The target is an Appr-1-p processing enzyme family protein from Coprothermobacter, possibly a single domain of it. The site of interest combines glycine- and proline-containing loops with neighbouring helices. The binder is a nanobody, numbered sequentially rather than by an antibody scheme.

Target: MKVFLFKGDLTTLDVDAVVNAANGIGPMGGGVAYAIKKVGGHEIEQEAIKRCQEEGPFKPGQVYVTTGGSRWKYVIHAVTMMYPAEPADYDSAGEALAKAIKKAVDLGVTSVAVPALGMGVGGLEPRALAQVYANVFKRLKDEPLNIVVSAFDKTFLMELISALD

Starting nanobody: QVQLQESGGGLVEAGGSLRLSCLGSGLISDLYVVGWFRQAPGKEREFVASILIESGSTNYADSVKGRFTISRDNAKNTVYLQMSSLKPEDTAVYYCAGVRYGGGPVWGQGTQVTVSS

Modelled complex:
């Protein structure tokens, strides 16, 4: 598994799939979810809501897959909170990341972009989340996938570089 | 720029009712969702109820279903939590929170609700 870091907007990356920082009920109004809907189209959100109504609400740490709309092959929704505005937790963020990576491999994609799950709306701290990410990437090092970690927060990216060293 | 301010907390007897208000200093239509959370002494903050501002779709914690109702009045720039059949275990500081479109959370400062037996 190759890990790349990008300081910027996840939706600008040319990748097969994108990971959404999702709630468990589907609506994509906040944070990176809104950016994904804006770029990929509202059919992504329509499918997310339908999936959550039929199979959910999804718990933190779970993942599910929707269309990628007009921009990507897939969106992998990594659930960091059941209801919007809930605080996230580090264990669920790490579990959601690991499941999103494995789901990407199972979908047969070769490239995926992932945000800083649980930061922003979820309230997780950059340094602690970077350690969680580094631990997940070390456990899954042999997966046949290129991962781009996209964030605006420089501290998160710099701590992740240091932790992967 | 939206700021949230809770009001309507106080002391109420068990079985009673109380209505909390969450007033936005800016337009609450800039928020995608508004919700209520509560924190009892020595416990973690927990979800109570939420409303999607555009659609009016609501969600409730199991512990309050059938007793609490969340609603919005966009003209008054306010979200309400109507609490009925109150129990001593509903005693907590109640927080209003919202999520901006494309942004992060906005929290109010909290209002105390105390339910006496």
């Amino acid at each position: 598994m190759k890990v790349f870091l990008f300081k910027g907007d996840l939706t600008t990356l040319d990748v097969d799939a994108v990971v959404n920082a999702a709630n468990g009920i589907g609506p994509m109004g906040g944070g990176v979810a809104y950016a994904i809907k804006k770029v990929g189209g509202h059919e992504i959100e329509q499918e997310a809501i339908k999936r959550c109504q039929e199979e959910g609400p999804f718990k933190p740490g779970q993942v599910y897959v929707t269309t990628g709309g007009s921009r990507w092959k897939y969106v992998i929704h990594a659930v960091t909170m059941m209801y919007p505005a809930e605080p996230a937790d580090y264990d669920s963020a790490g579990e959601a990341l690991a499941k999103a990576i494995k789901k990407a491999v199972d979908l047969g994609v070769t490239s995926v972009a992932v945000p800083a799950l649980g930061m922003g709306v979820g309230g997780l701290e950059p340094r602690a989340l970077a350690q969680v990410y580094a631990n997940v990437f070390k456990r899954l090092k042999d997966e046949p996938l290129n991962i781009v970690v996209s964030a605006f927060d420089k501290t998160f990216l710099m701590e992740l570089i240091s932790a992967l060293d | 720029q939206v700021q949230l301010q809770e009001s309507g907390g106080g002391l109420v007897e068990a079985g009673g009712s109380l209505r909390l208000s969450c007033l936005g200093s800016g337009l609450i239509s800039d928020l995608y969702v508004v919700g209520w959370f509560r924190q009892a002494p020595g416990k973690e903050r927990e979800f109570v109820a939420s409303i999607l501002i555009e659609s009016g779709s609501t969600n409730y914690a199991d512990s309050v279903k059938g007793r609490f109702t969340i609603s919005r009045d966009n003209a008054k720039n306010t979200v309400y939590l109507q609490m009925s059949s109150l129990k001593p275990e509903d005693t907590a500081v109640y927080y209003c929170a919202g999520v901006r479109y494309g942004g992060g959370p906005v929290w109010g400062q909290g209002t105390q609700v105390t339910v006496s037996s």

All structures and binding effects here are computed, not measured, and may be mistaken. The starting nanobody has no reliable pose on the target.

## Step 1: CDR1 and CDR3

What is the predicted effect of Y32I/G102A? Binding suffers. Neither design settles on the target, so contacts cannot say why.

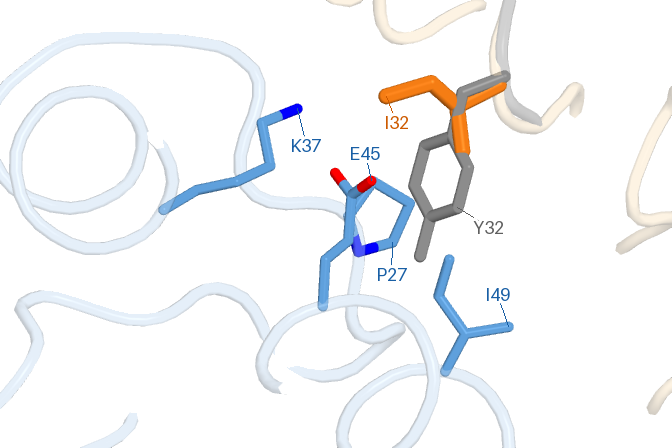
Y32I near target Pro27 and Lys37, with the old binder overlaid; close-ups show old side chains in gray, new ones in orange and target residues in blue. Only one of the repeated predictions is pictured each time, with dashes for its possible hydrogen bonds; the text goes by what most predictions agree on, which may be fewer bonds.

## Step 2: CDR1 and CDR2

Does Y32L/N59W strengthen predicted binding? No, it gets weaker. Leucine in CDR1 and a bulky aromatic in CDR2 leave the pose unresolved.

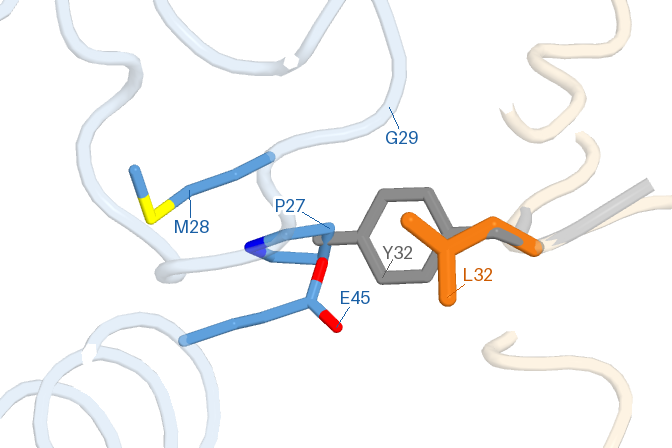
Y32L near target Pro27, Met28 and Glu45, with the old binder overlaid.

## Step 3: Positions 32 and 102

If we swap in Y32A/G102L, does the modelled hold change? Yes, it loosens. Shrinking one side chain and adding another yields no dependable pose.

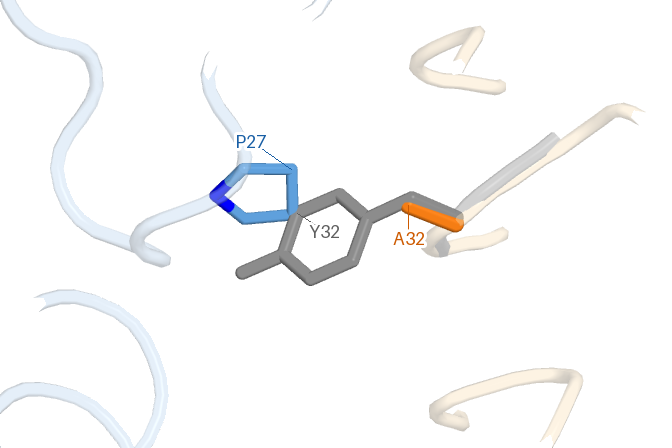
Y32A near target Pro27, with the old binder overlaid.

## Step 4: Positions 32 and 59

Does Y32L/N59H enhance predicted affinity? No, it is diminished. Like tryptophan, histidine at 59 leaves the placement uncertain when paired with Leu32.

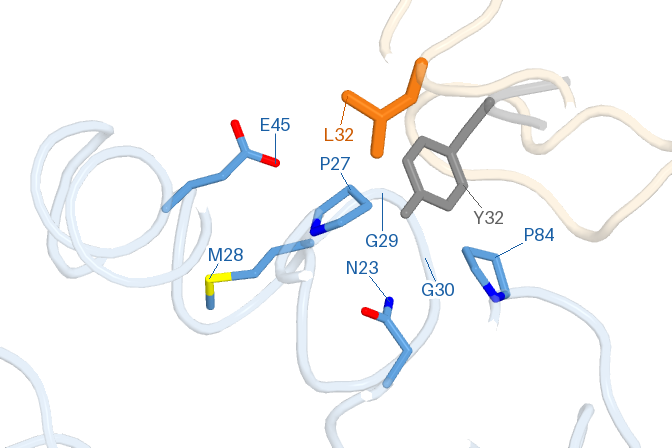
Y32L beside target Pro27, Gly29 and Glu45.

## Step 5: Within CDR3

How does R100N/G102S/G104T affect computed binding? It suffers. The loop loses a charge and two flexible glycines, with no trustworthy contacts to interpret.

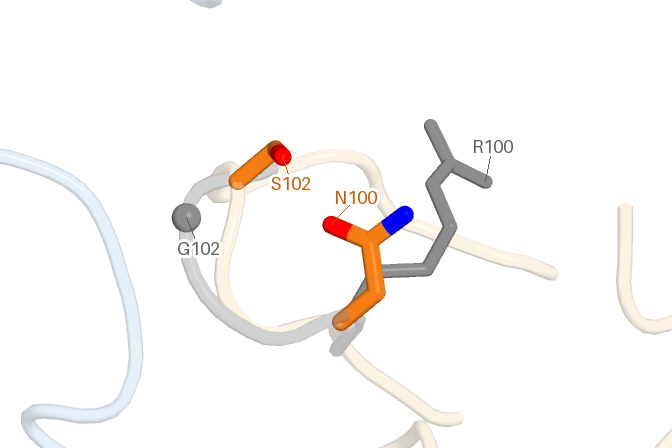
G102S/R100N with the old binder overlaid and no target residue close enough to draw.

## Step 6: Branched side chains

Is Y32V/G103T/P105I predicted to strengthen binding? No, it weakens it, and the pose remains unsettled. The starting nanobody is still the best design so far.

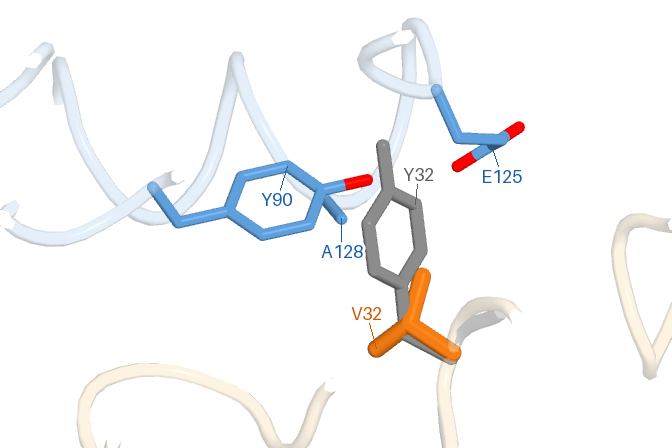
Y32V with target Tyr90, Glu125 and Ala128, and the old binder overlaid.

## Step 7: Tyrosines in CDR2

With S57Y/N59Y, is the binder expected to hold on differently? Yes, it holds on better, and both substitutions carry forward. A defined pose emerges: binder Tyr59 rests against target Ile25 and Tyr83, while Tyr57 grazes target Gln53. The rings plausibly cover surface that serine and asparagine are too small to reach, though their separate contributions are unknown.

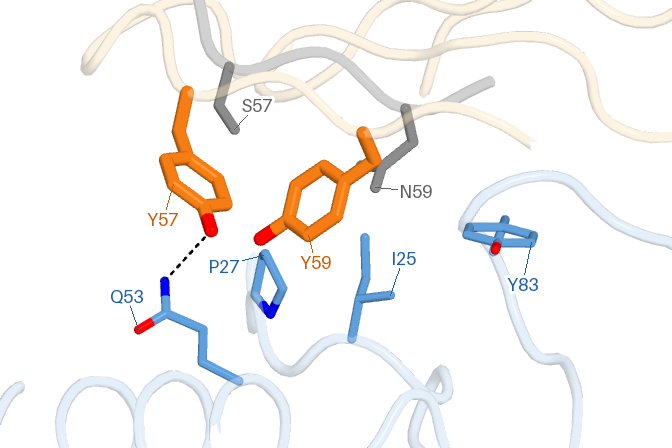
S57Y/N59Y beside target Ile25, Gln53 and Tyr83.

## Step 8: Positions 33 and 100

Does V33W/R100E show higher predicted affinity than the best design so far? Yes, much higher, and both are kept. Binder Val33 lay against target Pro84; tryptophan reaches Ile25 as well. Arg100 only brushed target Gly29 and Gly30, and Glu100 brushes just Gly29.

Elsewhere, binder Tyr57 settles onto target Gln53, Tyr59 gains Pro57, and Pro105 replaces Val99 against Ala85. A backbone hydrogen bond from binder Gly103 to target Gly31 is lost. Broader nonpolar packing is a likely reason for the gain, but the charge reversal may contribute too.

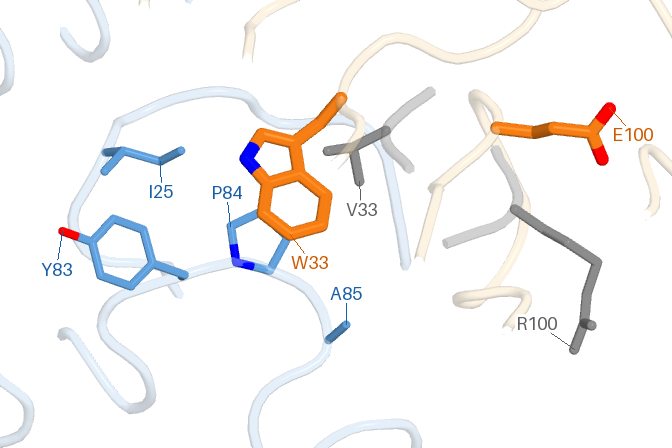
V33W/R100E with target Ile25, Tyr83, Pro84 and Ala85.

## Step 9: Two charges

What does Y32R/V99E do to predicted binding? It suffers badly, so the step 8 design stays. Binder Tyr32 lay on target Pro27 and Gly29, whereas arginine sits near the similarly charged Lys37, which may repel it. Position 99 moves from grazing target Pro84 to resting on Gly29. Binder Trp33 gains target Pro27 and Ala85, and Leu52 gains Ile49, while Phe37 leaves Glu86.

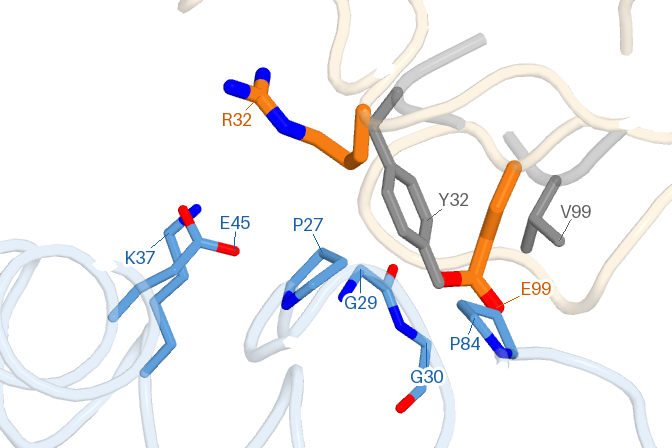
Y32R/V99E with target Pro27, Gly29, Lys37 and Pro84.

## Step 10: All three CDRs

Does W33F/Y59N/G103E strengthen modelled binding? No, it gets far weaker. Binder Phe33 keeps tryptophan's partners, and Glu103, like glycine, only skims target Gly29 and Gly30. The clearest loss is at 59, where asparagine retains target Tyr83 but gives up Ile25 and Pro57. That suggests the ring matters, although three substitutions share the result.

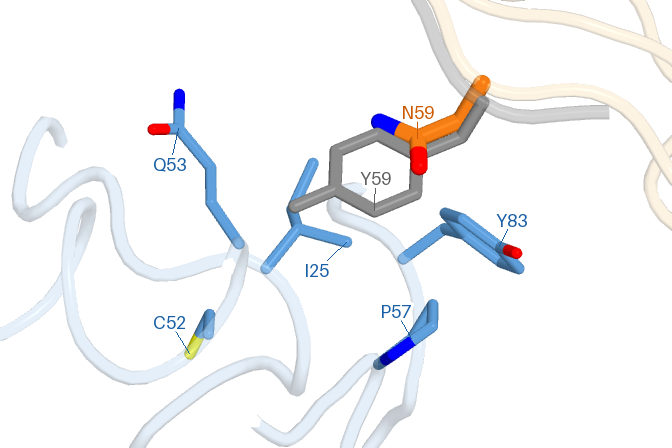
Y59N with target Ile25, Pro57 and Tyr83.

## Step 11: Within CDR1

If we swap in I28F/Y32R, does the predicted hold change? Yes, it becomes much looser. Binder position 28 makes no lasting contact with either side chain. Arg32 forms a salt bridge with target Glu45, but gives up tyrosine's packing on Pro27 and Gly29 and again approaches Lys37. The bridge apparently cannot offset the other changes.

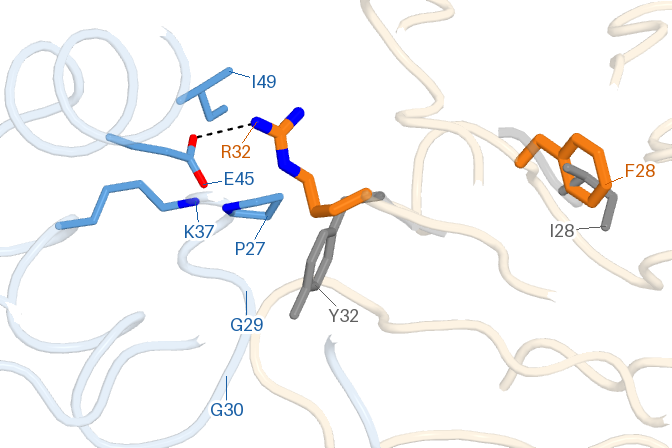
I28F/Y32R with target Pro27, Lys37 and Glu45.

## Step 12: Positions 50 and 52

Does S50E/L52I enhance computed affinity? No, it falls sharply, and the pose is no longer reliable. Binder Ser50 had lightly touched target Tyr83, and Leu52 had covered Pro27. A larger, charged residue may fit poorly by this nonpolar patch, but isoleucine's shape could also be responsible.

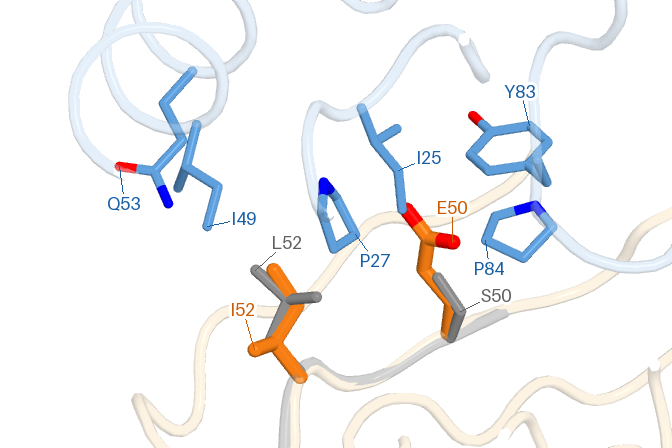
S50E/L52I overlaid on the earlier pose, with target Pro27, Ile49 and Tyr83.

## Step 13: CDR2 and CDR3

How does Y59N/V99A/Y101D affect predicted binding? It suffers greatly. Binder Asn59 keeps only target Ile25, and Ala99 loses valine's light touch on Pro84. Asp101 stays against target Tyr34, as tyrosine did, and adds a salt bridge to Lys37.

The pose shifts. Binder Tyr32 hydrogen-bonds to target Glu45, and Tyr57 bonds to the Ile25 backbone and meets Pro27. However, binder Pro105 leaves target Ala85 and Val121, and Phe37 leaves Glu86. The new polar contacts seem a poor exchange for the lost packing.

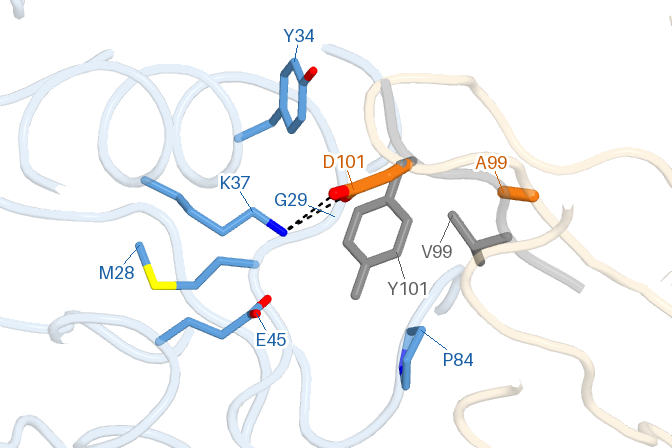
V99A/Y101D with target Tyr34, Lys37 and Pro84.

## Step 14: Positions 52, 57 and 103

Is L52F/Y57S/G103T expected to strengthen binding? No, it gets much weaker. Binder Phe52 sits on target Pro27 as leucine did, and position 103 trades a glancing contact with Gly29 and Gly30 for one with Val121. Ser57 loses target Gln53, and neighbouring Tyr59 loses Pro57, hinting that the two tyrosines work together.

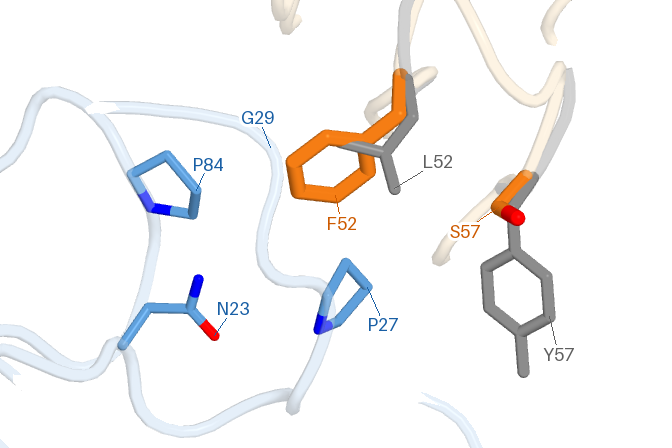
L52F/Y57S with target Pro27, Gly29 and Pro84, and the old binder overlaid.

## Step 15: Positions 32, 52 and 99

With Y32R/L52V/V99E, does the modelled hold differ from that of the best design so far? Yes, it holds on better, and all three are kept. Binder Arg32 gives up target Pro27 but stays on Gly29, where Glu99 joins it from Pro84. Val52 keeps leucine's Pro27 contact and adds Ile49. Binder Trp33 gains target Pro27 and Ala85, Glu54 hydrogen-bonds to His42, and Phe37 leaves Glu86.

Only L52V separates this variant from step 9, so valine makes the difference in this background. Leucine also reached Ile49 there; what is new is the His42 bond and the absence of the Arg32 encounter with Lys37. The smaller side chain may let the loops seat differently.

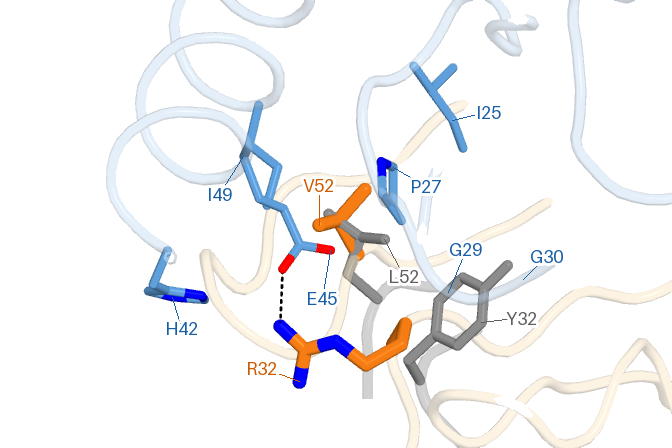
Y32R/L52V with target Pro27, Gly29, His42 and Ile49.

## What the target wants

The best design overall is Y32R/V33W/L52V/S57Y/N59Y/V99E/R100E. It has a confidently modelled interface and is predicted to bind far better than the start.

Final nanobody: QVQLQESGGGLVEAGGSLRLSCLGSGLISDLRWVGWFRQAPGKEREFVASIVIESGYTYYADSVKGRFTISRDNAKNTVYLQMSSLKPEDTAVYYCAGEEYGGGPVWGQGTQVTVSS

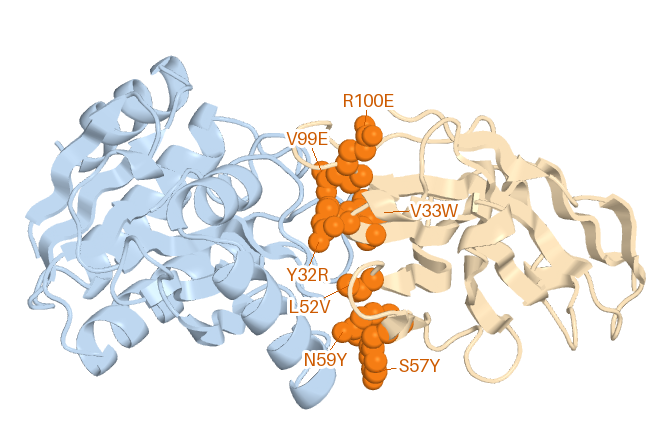
The final complex, with the target pale blue, the binder pale orange and substituted side chains as orange spheres.

The predictions favor aromatic coverage of the target's loops. Binder Trp33 covers target Pro27, Pro84 and Ala85. Tyr59 spans Ile25, Pro57 and Tyr83 and hydrogen-bonds to the backbones of Cys52 and Gln53, with binder Tyr57 alongside on Gln53. Position 52 suits a compact nonpolar residue against target Pro27 and Ile49, at least when Arg32 and Glu99 are present.

The best design also retains binder Tyr101, which lies among target Met28, Gly29, Tyr34 and Lys37 and hydrogen-bonds to Glu45. Binder Gly102 pairs its backbone with target Gly29, Pro105 and Trp107 cover Ala85, and Phe47 meets Tyr83.

The predictions discourage shrinking the CDR2 tyrosines, placing positive charge near target Lys37, and trading packing for a salt bridge. Each of these lessons comes from combined substitutions, so treat it as an inference.